The target is Aqualysin-1, with this sequence: MDEEYNKKGYDFQPNGTYYYSSGGTQRAWLKGPAGTDFDLYLWRWNGSRWVTVASSTGPTSEESISYSGTAGYYVWRIYAYSGSGTYEFWLQRP

The starting binder is a nanobody, numbered sequentially along its chain rather than by an antibody scheme: EVQLVESGGGLVQAGGSLRLSCVASGITSRLLSYAWYRQPPGNERDWVATILGDITNYADSVKGRFTVSRDNAKNTLYLQMNSLEPEDTATYYCWDAMREIWGQGTLVTVSS

Predicted starting complex, target first:
Amino acid sequence: MDEEYNKKGYDFQPNGTYYYSSGGTQRAWLKGPAGTDFDLYLWRWNGSRWVTVASSTGPTSEESISYSGTAGYYVWRIYAYSGSGTYEFWLQRP
Amino acid sequence: EVQLVESGGGLVQAGGSLRLSCVASGITSRLLSYAWYRQPPGNERDWVATILGDITNYADSVKGRFTVSRDNAKNTLYLQMNSLEPEDTATYYCWDAMREIWGQGTLVTVSS
Repeated sequence: MDEEYNKKGYDFQPNGTYYYSSGGTQRAWLKGPAGTDFDLYLWRWNGSRWVTVASSTGPTSEESISYSGTAGYYVWRIYAYSGSGTYEFWLQRP
Repeated sequence: EVQLVESGGGLVQAGGSLRLSCVASGITSRLLSYAWYRQPPGNERDWVATILGDITNYADSVKGRFTVSRDNAKNTLYLQMNSLEPEDTATYYCWDAMREIWGQGTLVTVSS
């Protein structure tokens, strides 16, 4: 999938910004509007760029991730593969 | 839509200084994670410097000579380049690490 065709189809959580984690299991859940396909990614900073370390990209907009990570900077990326609208997002940090 | 516009490039003699600017438009949150890259003529883009919040990292070839900074009120990222060498000649690009968007580039030429 190529991000070029999604001009306003991505969002970052929490609140548009990254956060620091000292390590441990990170959990998130996403629910988008009925009939849409929103995908969920967890990005970790490697010193020079954000790298996908986990993803949930099923055909619906209900996605979840549980990831046991090391200390570092993280951000959640929500990508609207199809459709648009208000989504629900829940995050549990370690 | 986020757009990045670099400026401040030009011709400078070795040992001189330049400050590059990268203005980000369309940002709805503060600047978070950005980088400078450079592409010497006929070569690939090379990483120069990164800023994540208050954390900065530099390529070994520019440490001590280049400084990255930002002004969130102006949505502007800066690259201060001191003690320039002919090997620093390149097109310099600003990169938004979260949105993965490049600027158009600004040419820096360092003459001996």

All structures and binding effects described here come from computation, not experiment.

## Ser33 and Asn57

What happens when the binder's serine 33 is mutated to alanine and asparagine 57 to glutamate? Predicted affinity falls sharply, and the variant cannot be placed reliably. Ser33, in CDR1, packs against the target's Trp45 and Trp50 and hydrogen-bonds to the latter, while Asn57, in CDR2, bonds to the target's Gly47 backbone. Either loss could matter, and the starting design remains the reference.

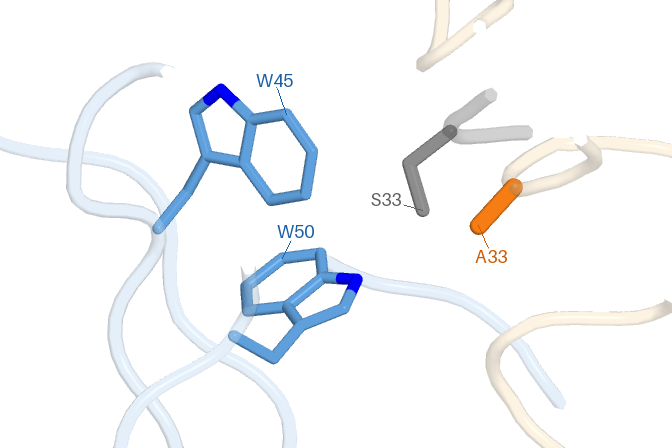
Serine 33 to alanine beside target Trp45 and Trp50, with the old side chain gray, the new one orange and target residues blue. Here and below, any dashes link polar atoms that lie close in one sampled model; some don't hold up in repeat predictions, and the text doesn't count them.

## Asn at 29

How does serine 29 to asparagine fare? Predicted affinity increases. This CDR1 serine only grazes the target's Gly16, and asparagine makes no lasting contact, so the contacts do not explain the gain. The variant becomes the reference.

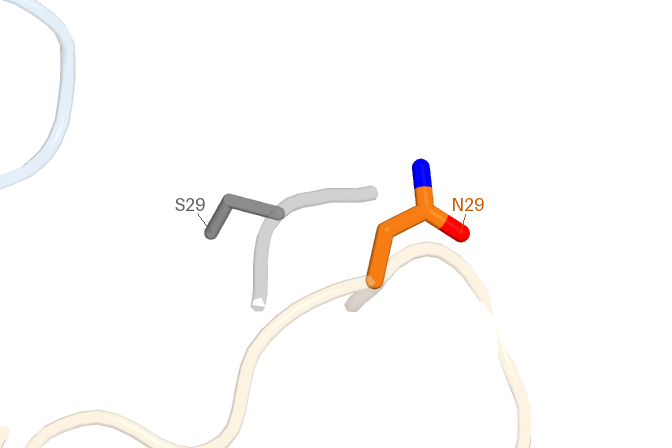
Serine 29 to asparagine, with the old binder overlaid on the new pose and no target residue close enough to draw.

## Tyr at 100

What does glutamate 100 to tyrosine do in CDR3? The modelled interface deteriorates greatly. Glutamate only brushes the target's Trp43, and tyrosine finds no stable partner. The binder shifts, losing Thr50's packing on target Trp45 and Gly53's backbone hydrogen bond to target Tyr18. Even a peripheral residue can apparently influence the whole pose.

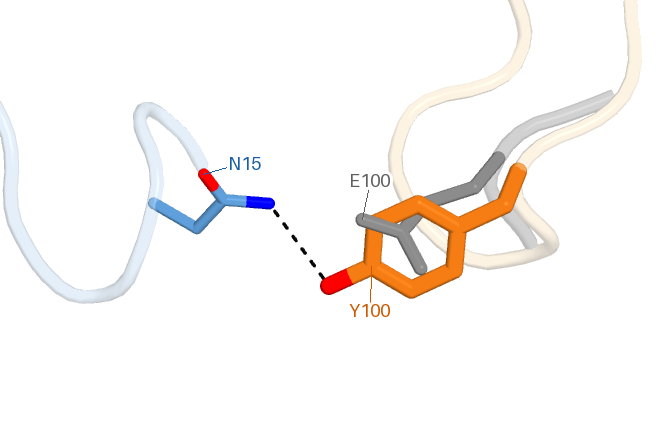
Glutamate 100 to tyrosine near target Asn15, with the old binder overlaid on the new pose.

## Leu at 50

And threonine 50 to leucine, in CDR2? Predicted binding is greatly reduced, with no dependable pose. Threonine rests against the target's Trp45 and Ser48 and hydrogen-bonds to its Gly47 backbone. Leucine is larger and has no hydroxyl, which probably makes it a poor match for this tight, partly polar site.

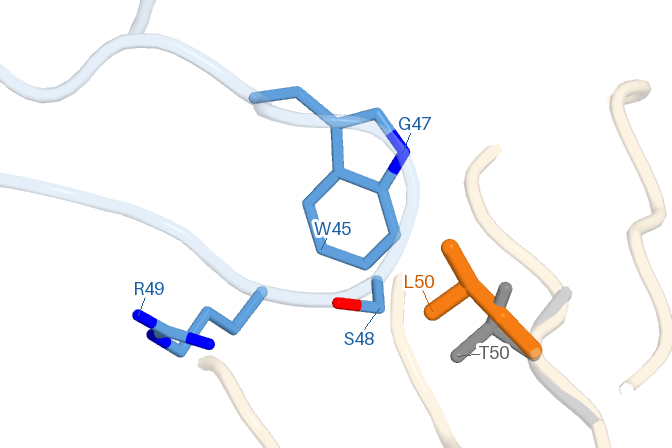
Threonine 50 to leucine, overlaid on the earlier pose beside target Trp45, Gly47, Ser48 and Arg49.

## Ser33 and Thr50

What comes of pairing serine 33 to proline with threonine 50 to serine? Predicted affinity rises. Proline gives up the hydrogen bond to target Trp50 but packs against three target aromatics: Tyr18, Trp45 and Trp50. Ser50 keeps the bond to target Gly47, and the binder's Leu31 gains a backbone bond to target Tyr18. Proline rings often sit well against aromatic faces, though neither mutation can be credited alone. Both enter the reference.

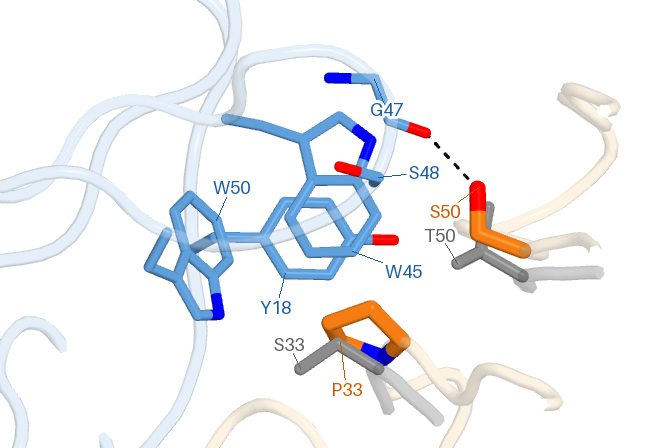
Serine 33 to proline and threonine 50 to serine, with target Tyr18, Trp45, Gly47, Ser48 and Trp50.

## Leu32 and Ser50

How about leucine 32 to serine with serine 50 to tyrosine? Predicted affinity decreases steeply, and no convincing pose emerges. Leu32 lightly touches target residues 16 to 18, whereas Ser50 packs on target Trp45 and bonds to target Gly47. Crowding at position 50 would fit the earlier leucine result, but Ser32 may contribute.

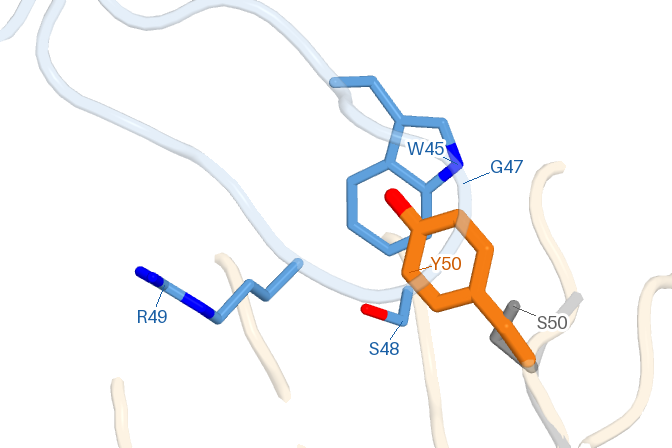
Serine 50 to tyrosine, overlaid on the earlier pose beside target Trp45, Gly47, Ser48 and Arg49.

## Arg30 and Met98

What follows from arginine 30 to glycine and methionine 98 to phenylalanine? Predicted binding is much reduced. In CDR3, Phe98 keeps methionine's packing on target Phe12 and Trp50 and adds Val75. However, Arg30's hydrogen bond to the target's Gly16 backbone disappears, and the binder's Leu31 and Pro33 lose their hold on target Tyr18. The loosened CDR1 may outweigh the added packing.

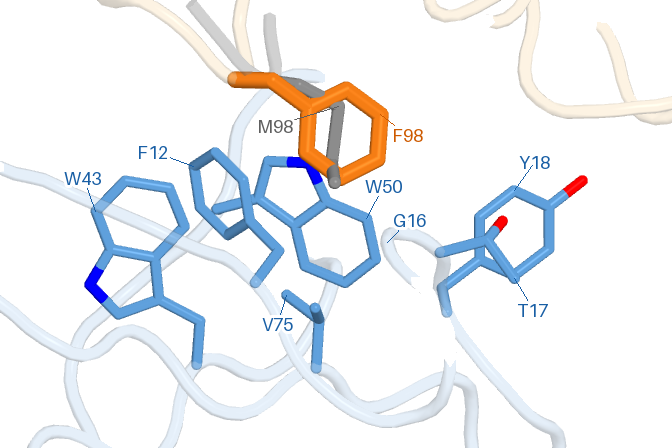
Methionine 98 to phenylalanine among target residues including Phe12, Trp50 and Val75.

## Leu31 and Asn57

What is the effect of leucine 31 to glutamine plus asparagine 57 to threonine? The modelled interface improves. Gln31 preserves the backbone bond to target Tyr18, and Thr57 bonds to and packs on target Gly47, as asparagine does. The binder's Ser50 switches its hydrogen bond from the backbone of target Gly47 to that of Ser48. These similar contacts give no clear reason for the gain, and both mutations join the reference.

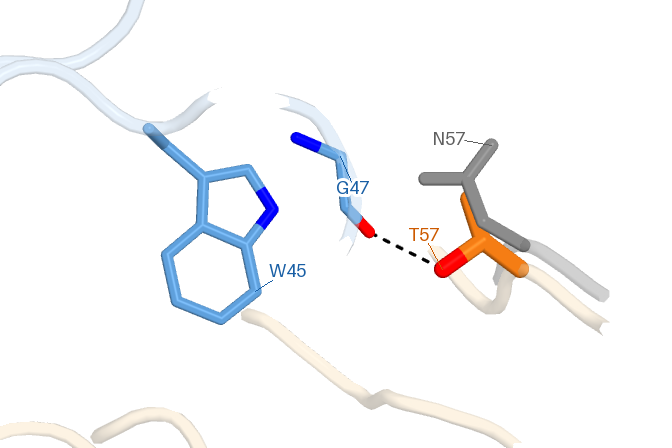
Asparagine 57 to threonine beside target Trp45 and Gly47.

## Ile at 33

How does proline 33 to isoleucine compare? Predicted affinity drops a long way. Isoleucine still meets target Tyr18 and Trp45 but misses Trp50. Although the binder's Gln31 gains a bond to target Thr17, both Gln31 and Gly53 lose their backbone bonds to target Tyr18. The site seems to need a compact shape more than hydrophobicity alone.

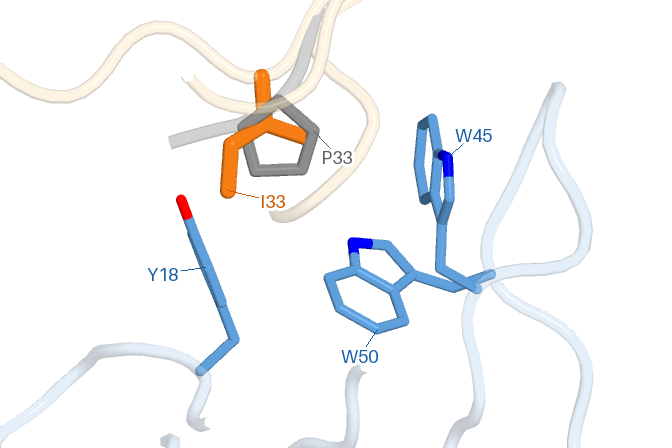
Proline 33 to isoleucine beside target Tyr18, Trp45 and Trp50.

## Thr57 and Glu100

What about threonine 57 to arginine with glutamate 100 to tyrosine? The modelled interface deteriorates markedly. Arg57 bonds to the backbone of target Asn46 instead of Gly47, and Tyr100 makes only glancing contacts. The binder's Ser50 loses its grip on target Trp45 and Ser48. Since Tyr100 is unfavorable alone, arginine's share is unclear.

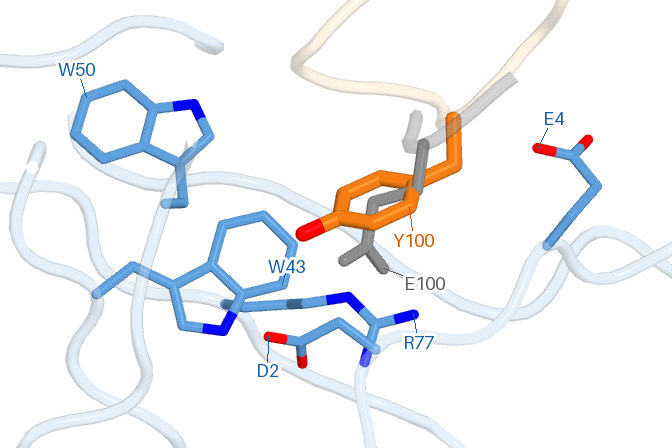
Glutamate 100 to tyrosine near target Asp2, Glu4, Trp43, Trp50 and Arg77.

## Leu52 and Glu100

Where do leucine 52 to histidine and glutamate 100 to aspartate lead? Predicted binding is strongly reduced, and the pose becomes uncertain. Leu52, in CDR2, nestles among the target's Tyr18, Trp45, Trp50 and Tyr73, while Glu100 only skims its Trp43 and Arg77. A polar histidine in that aromatic pocket is the likelier cause, though the pairing leaves this open.

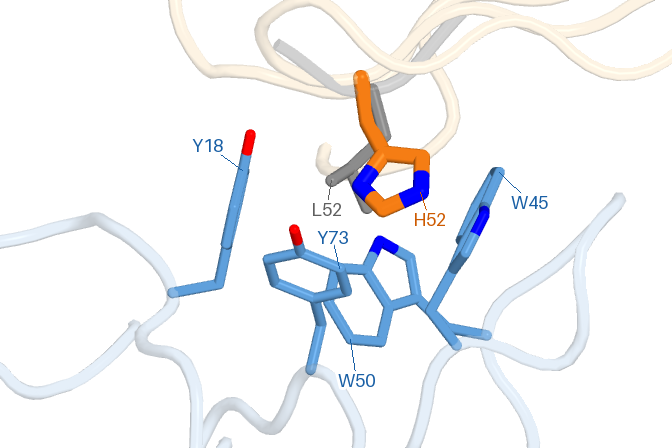
Leucine 52 to histidine among target Tyr18, Trp45, Trp50 and Tyr73.

## Trp95 and Met98

What if tryptophan 95 to glutamate accompanies methionine 98 to phenylalanine? Predicted affinity falls heavily. Trp95 packs on the target's Arg49, but glutamate makes no lasting contact despite its complementary charge. Phe98 additionally reaches target Thr17, while CDR1 loses contacts with target Thr17 and Tyr18. Both Phe98 variants disturb CDR1, suggesting that the rigid ring intrudes there, although it is never tested alone.

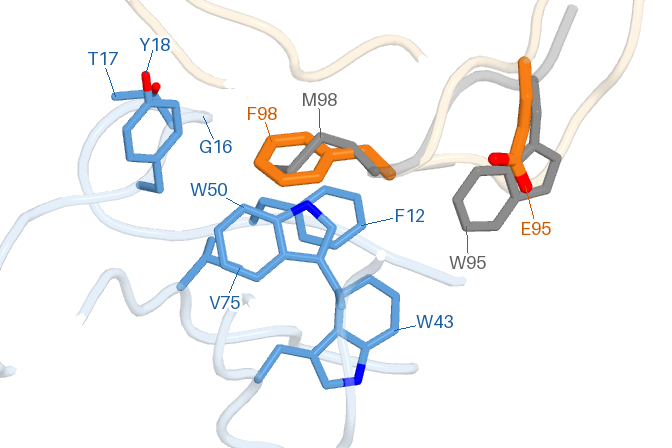
Methionine 98 to phenylalanine, in the variant with tryptophan 95 to glutamate, near target Phe12, Thr17, Trp50 and Val75.

## Leu32 and Ser50 again

How do leucine 32 to phenylalanine and serine 50 to glutamine perform? Predicted affinity decreases greatly, with no trustworthy placement. In the reference, Leu32 packs on target Thr17, and Ser50 fits against target Trp45 and Ser48. Glutamine can hydrogen-bond but may be too long for serine's place, and the larger Phe32 could also interfere.

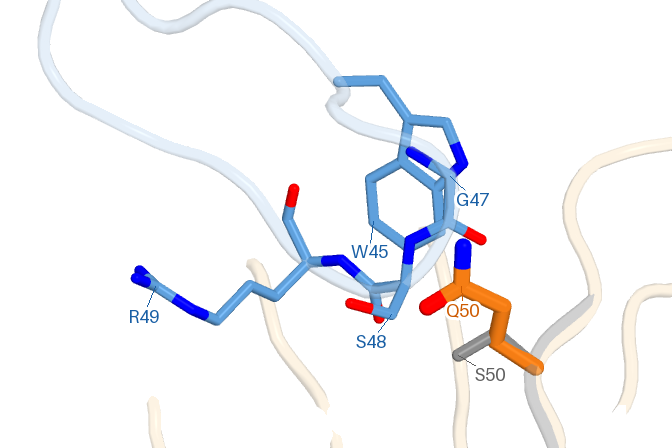
Serine 50 to glutamine, overlaid on the earlier pose beside target Trp45, Gly47, Ser48 and Arg49.

## Thr at 52

What does leucine 52 to threonine do by itself? Predicted binding is severely reduced, and the binder finds no reliable position. Shorter and more polar, threonine presumably cannot fill the space between the four target aromatics that leucine touches.

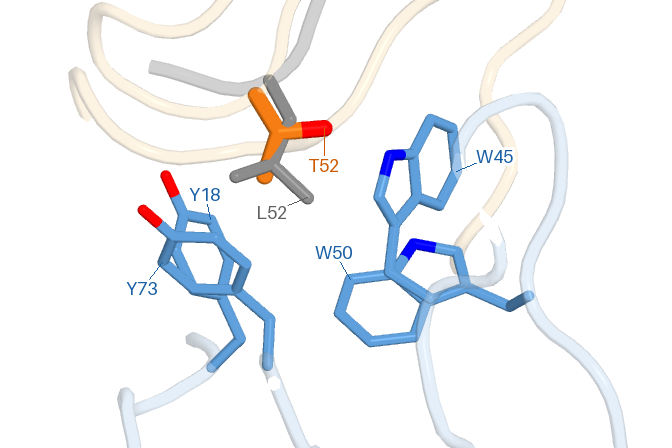
Leucine 52 to threonine among target Tyr18, Trp45, Trp50 and Tyr73.

## Val at 57

And threonine 57 to valine? Predicted affinity falls. Valine has nearly the same shape, with a methyl replacing the hydroxyl. It loses the hydrogen bond to the target's Gly47 backbone and only grazes that residue, which suggests the polar group matters.

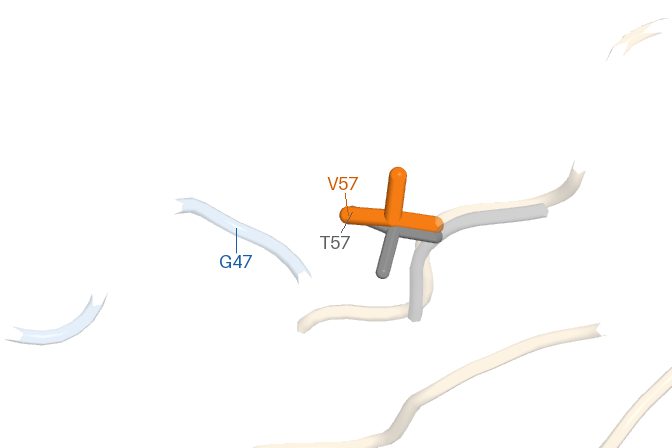
Threonine 57 to valine beside target Gly47.

## Ser50 and Glu100

What results from serine 50 to leucine with glutamate 100 to tyrosine? The modelled interface deteriorates substantially. Leu50 keeps target Trp45 but loses Ser48, and Tyr100 just brushes target Trp50. As the pose shifts, the binder's Arg99 gains contacts, while its Leu32, Pro33 and framework Trp47 each lose one. Both new residues are also unfavorable when introduced singly.

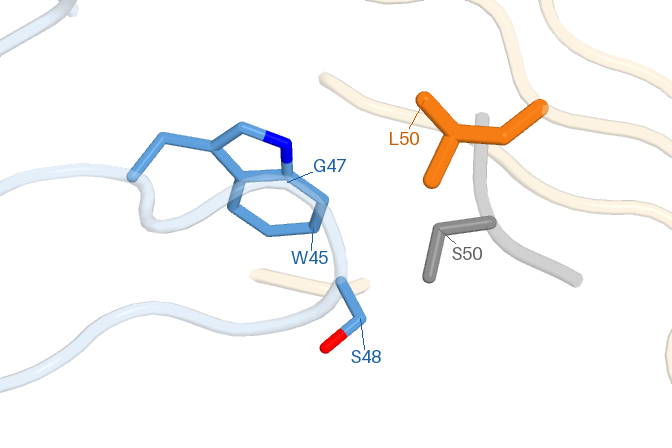
Serine 50 to leucine beside target Trp45, Gly47 and Ser48.

## Tyr at 97

How does alanine 97 to tyrosine fare in CDR3? Predicted affinity decreases sharply. Alanine touches only target Trp45, whereas tyrosine also reaches Arg49 and Trp50 and bonds to the Ser48 backbone. The binder's Glu100 even gains a salt bridge with target Arg77. Yet its Trp95 leaves target Arg49 and its Leu32 leaves target Thr17, so the ring may gain contacts by displacing more useful ones.

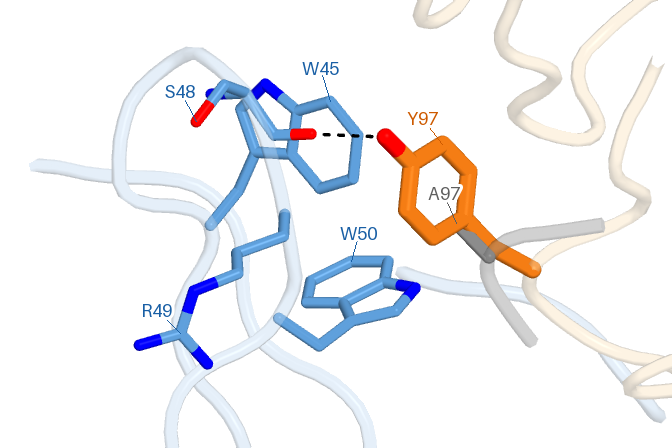
Alanine 97 to tyrosine beside target Trp45, Ser48, Arg49 and Trp50.

## Leu52 and Ala97

What happens with leucine 52 to tryptophan and alanine 97 to tryptophan? Predicted binding is reduced. The binder adopts a different pose, in which Trp52 trades the target's Trp45 and Tyr73 for Phe12, Thr17 and Val75. Trp97 spreads from target Trp45 onto Phe12, Trp43, Arg49 and Trp50. Together, the rings are probably too bulky for the original arrangement.

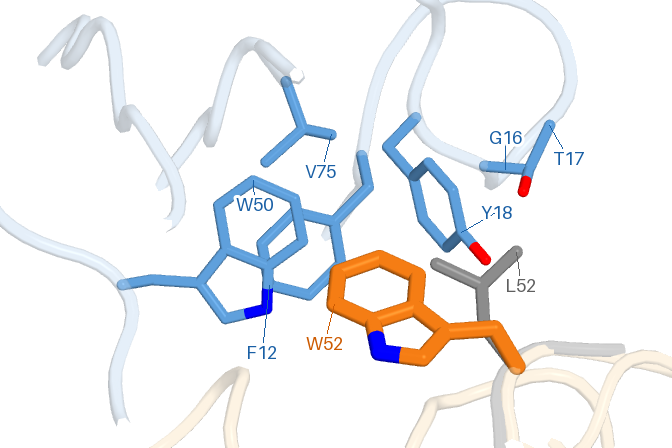
Leucine 52 to tryptophan near target Phe12, Thr17, Tyr18, Trp50 and Val75, with the old binder overlaid on the new pose.

## Asn29 and Ser50

What about asparagine 29 to glycine with serine 50 to tyrosine? Predicted affinity falls steeply. Gly29 loses a faint contact with target Thr17, while Tyr50 retains serine's partners, target Trp45 and Ser48. The pose shifts, however, separating the binder's Pro33 from target Trp45 and breaking Thr57's bond to target Gly47. Bulk at position 50 is again a plausible cause, though glycine may also loosen CDR1.

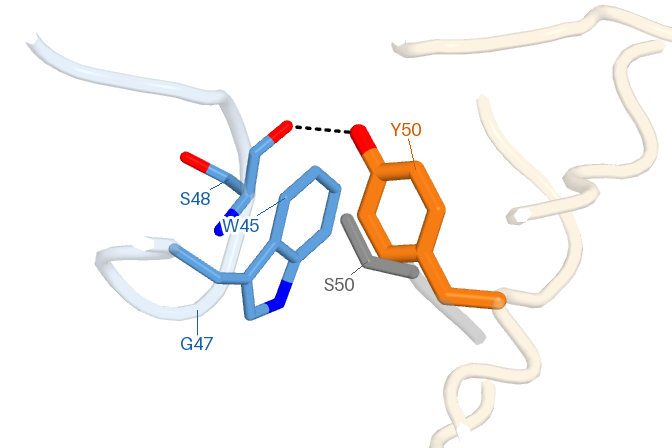
Serine 50 to tyrosine beside target Trp45, Gly47 and Ser48.

## What the predictions favor

The best design carries serine 29 to asparagine, leucine 31 to glutamine, serine 33 to proline, threonine 50 to serine and asparagine 57 to threonine. Its modelled interface is confident, and its predicted binding is greatly improved over the start.

Its sequence is: EVQLVESGGGLVQAGGSLRLSCVASGITNRQLPYAWYRQPPGNERDWVASILGDITTYADSVKGRFTVSRDNAKNTLYLQMNSLEPEDTATYYCWDAMREIWGQGTLVTVSS

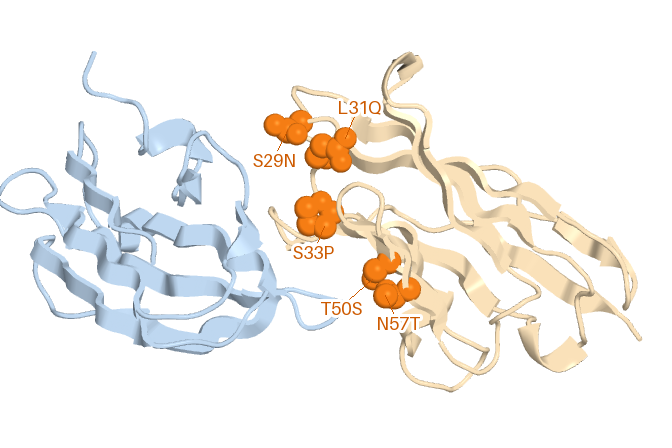
The final complex, with the target pale blue, the binder pale orange and side chains that differ from the start as orange spheres.

The predictions favor compact nonpolar residues against the target's aromatic cluster of Tyr18, Trp45, Trp50 and Tyr73, especially the binder's Pro33 and Leu52. Along the target's Gly47 and Ser48, they favor small hydrogen-bonding side chains, here Ser50 and Thr57. The backbone bonds from binder residues 31 and 53 to target Tyr18 appear worth protecting. In CDR3, the preferred design keeps Trp95 on target Arg49, a small Ala97 on target Trp45 and a flexible Met98 against target Phe12, Trp50 and Val75.

The clearest things to avoid in the binder are isoleucine at 33, side chains larger than threonine at 50, a short polar residue at 52, loss of hydrogen bonding at 57, and tyrosine at 97 or 100. On this target, preserving the fit across the CDR loops appears to count for more than adding contacts at one position.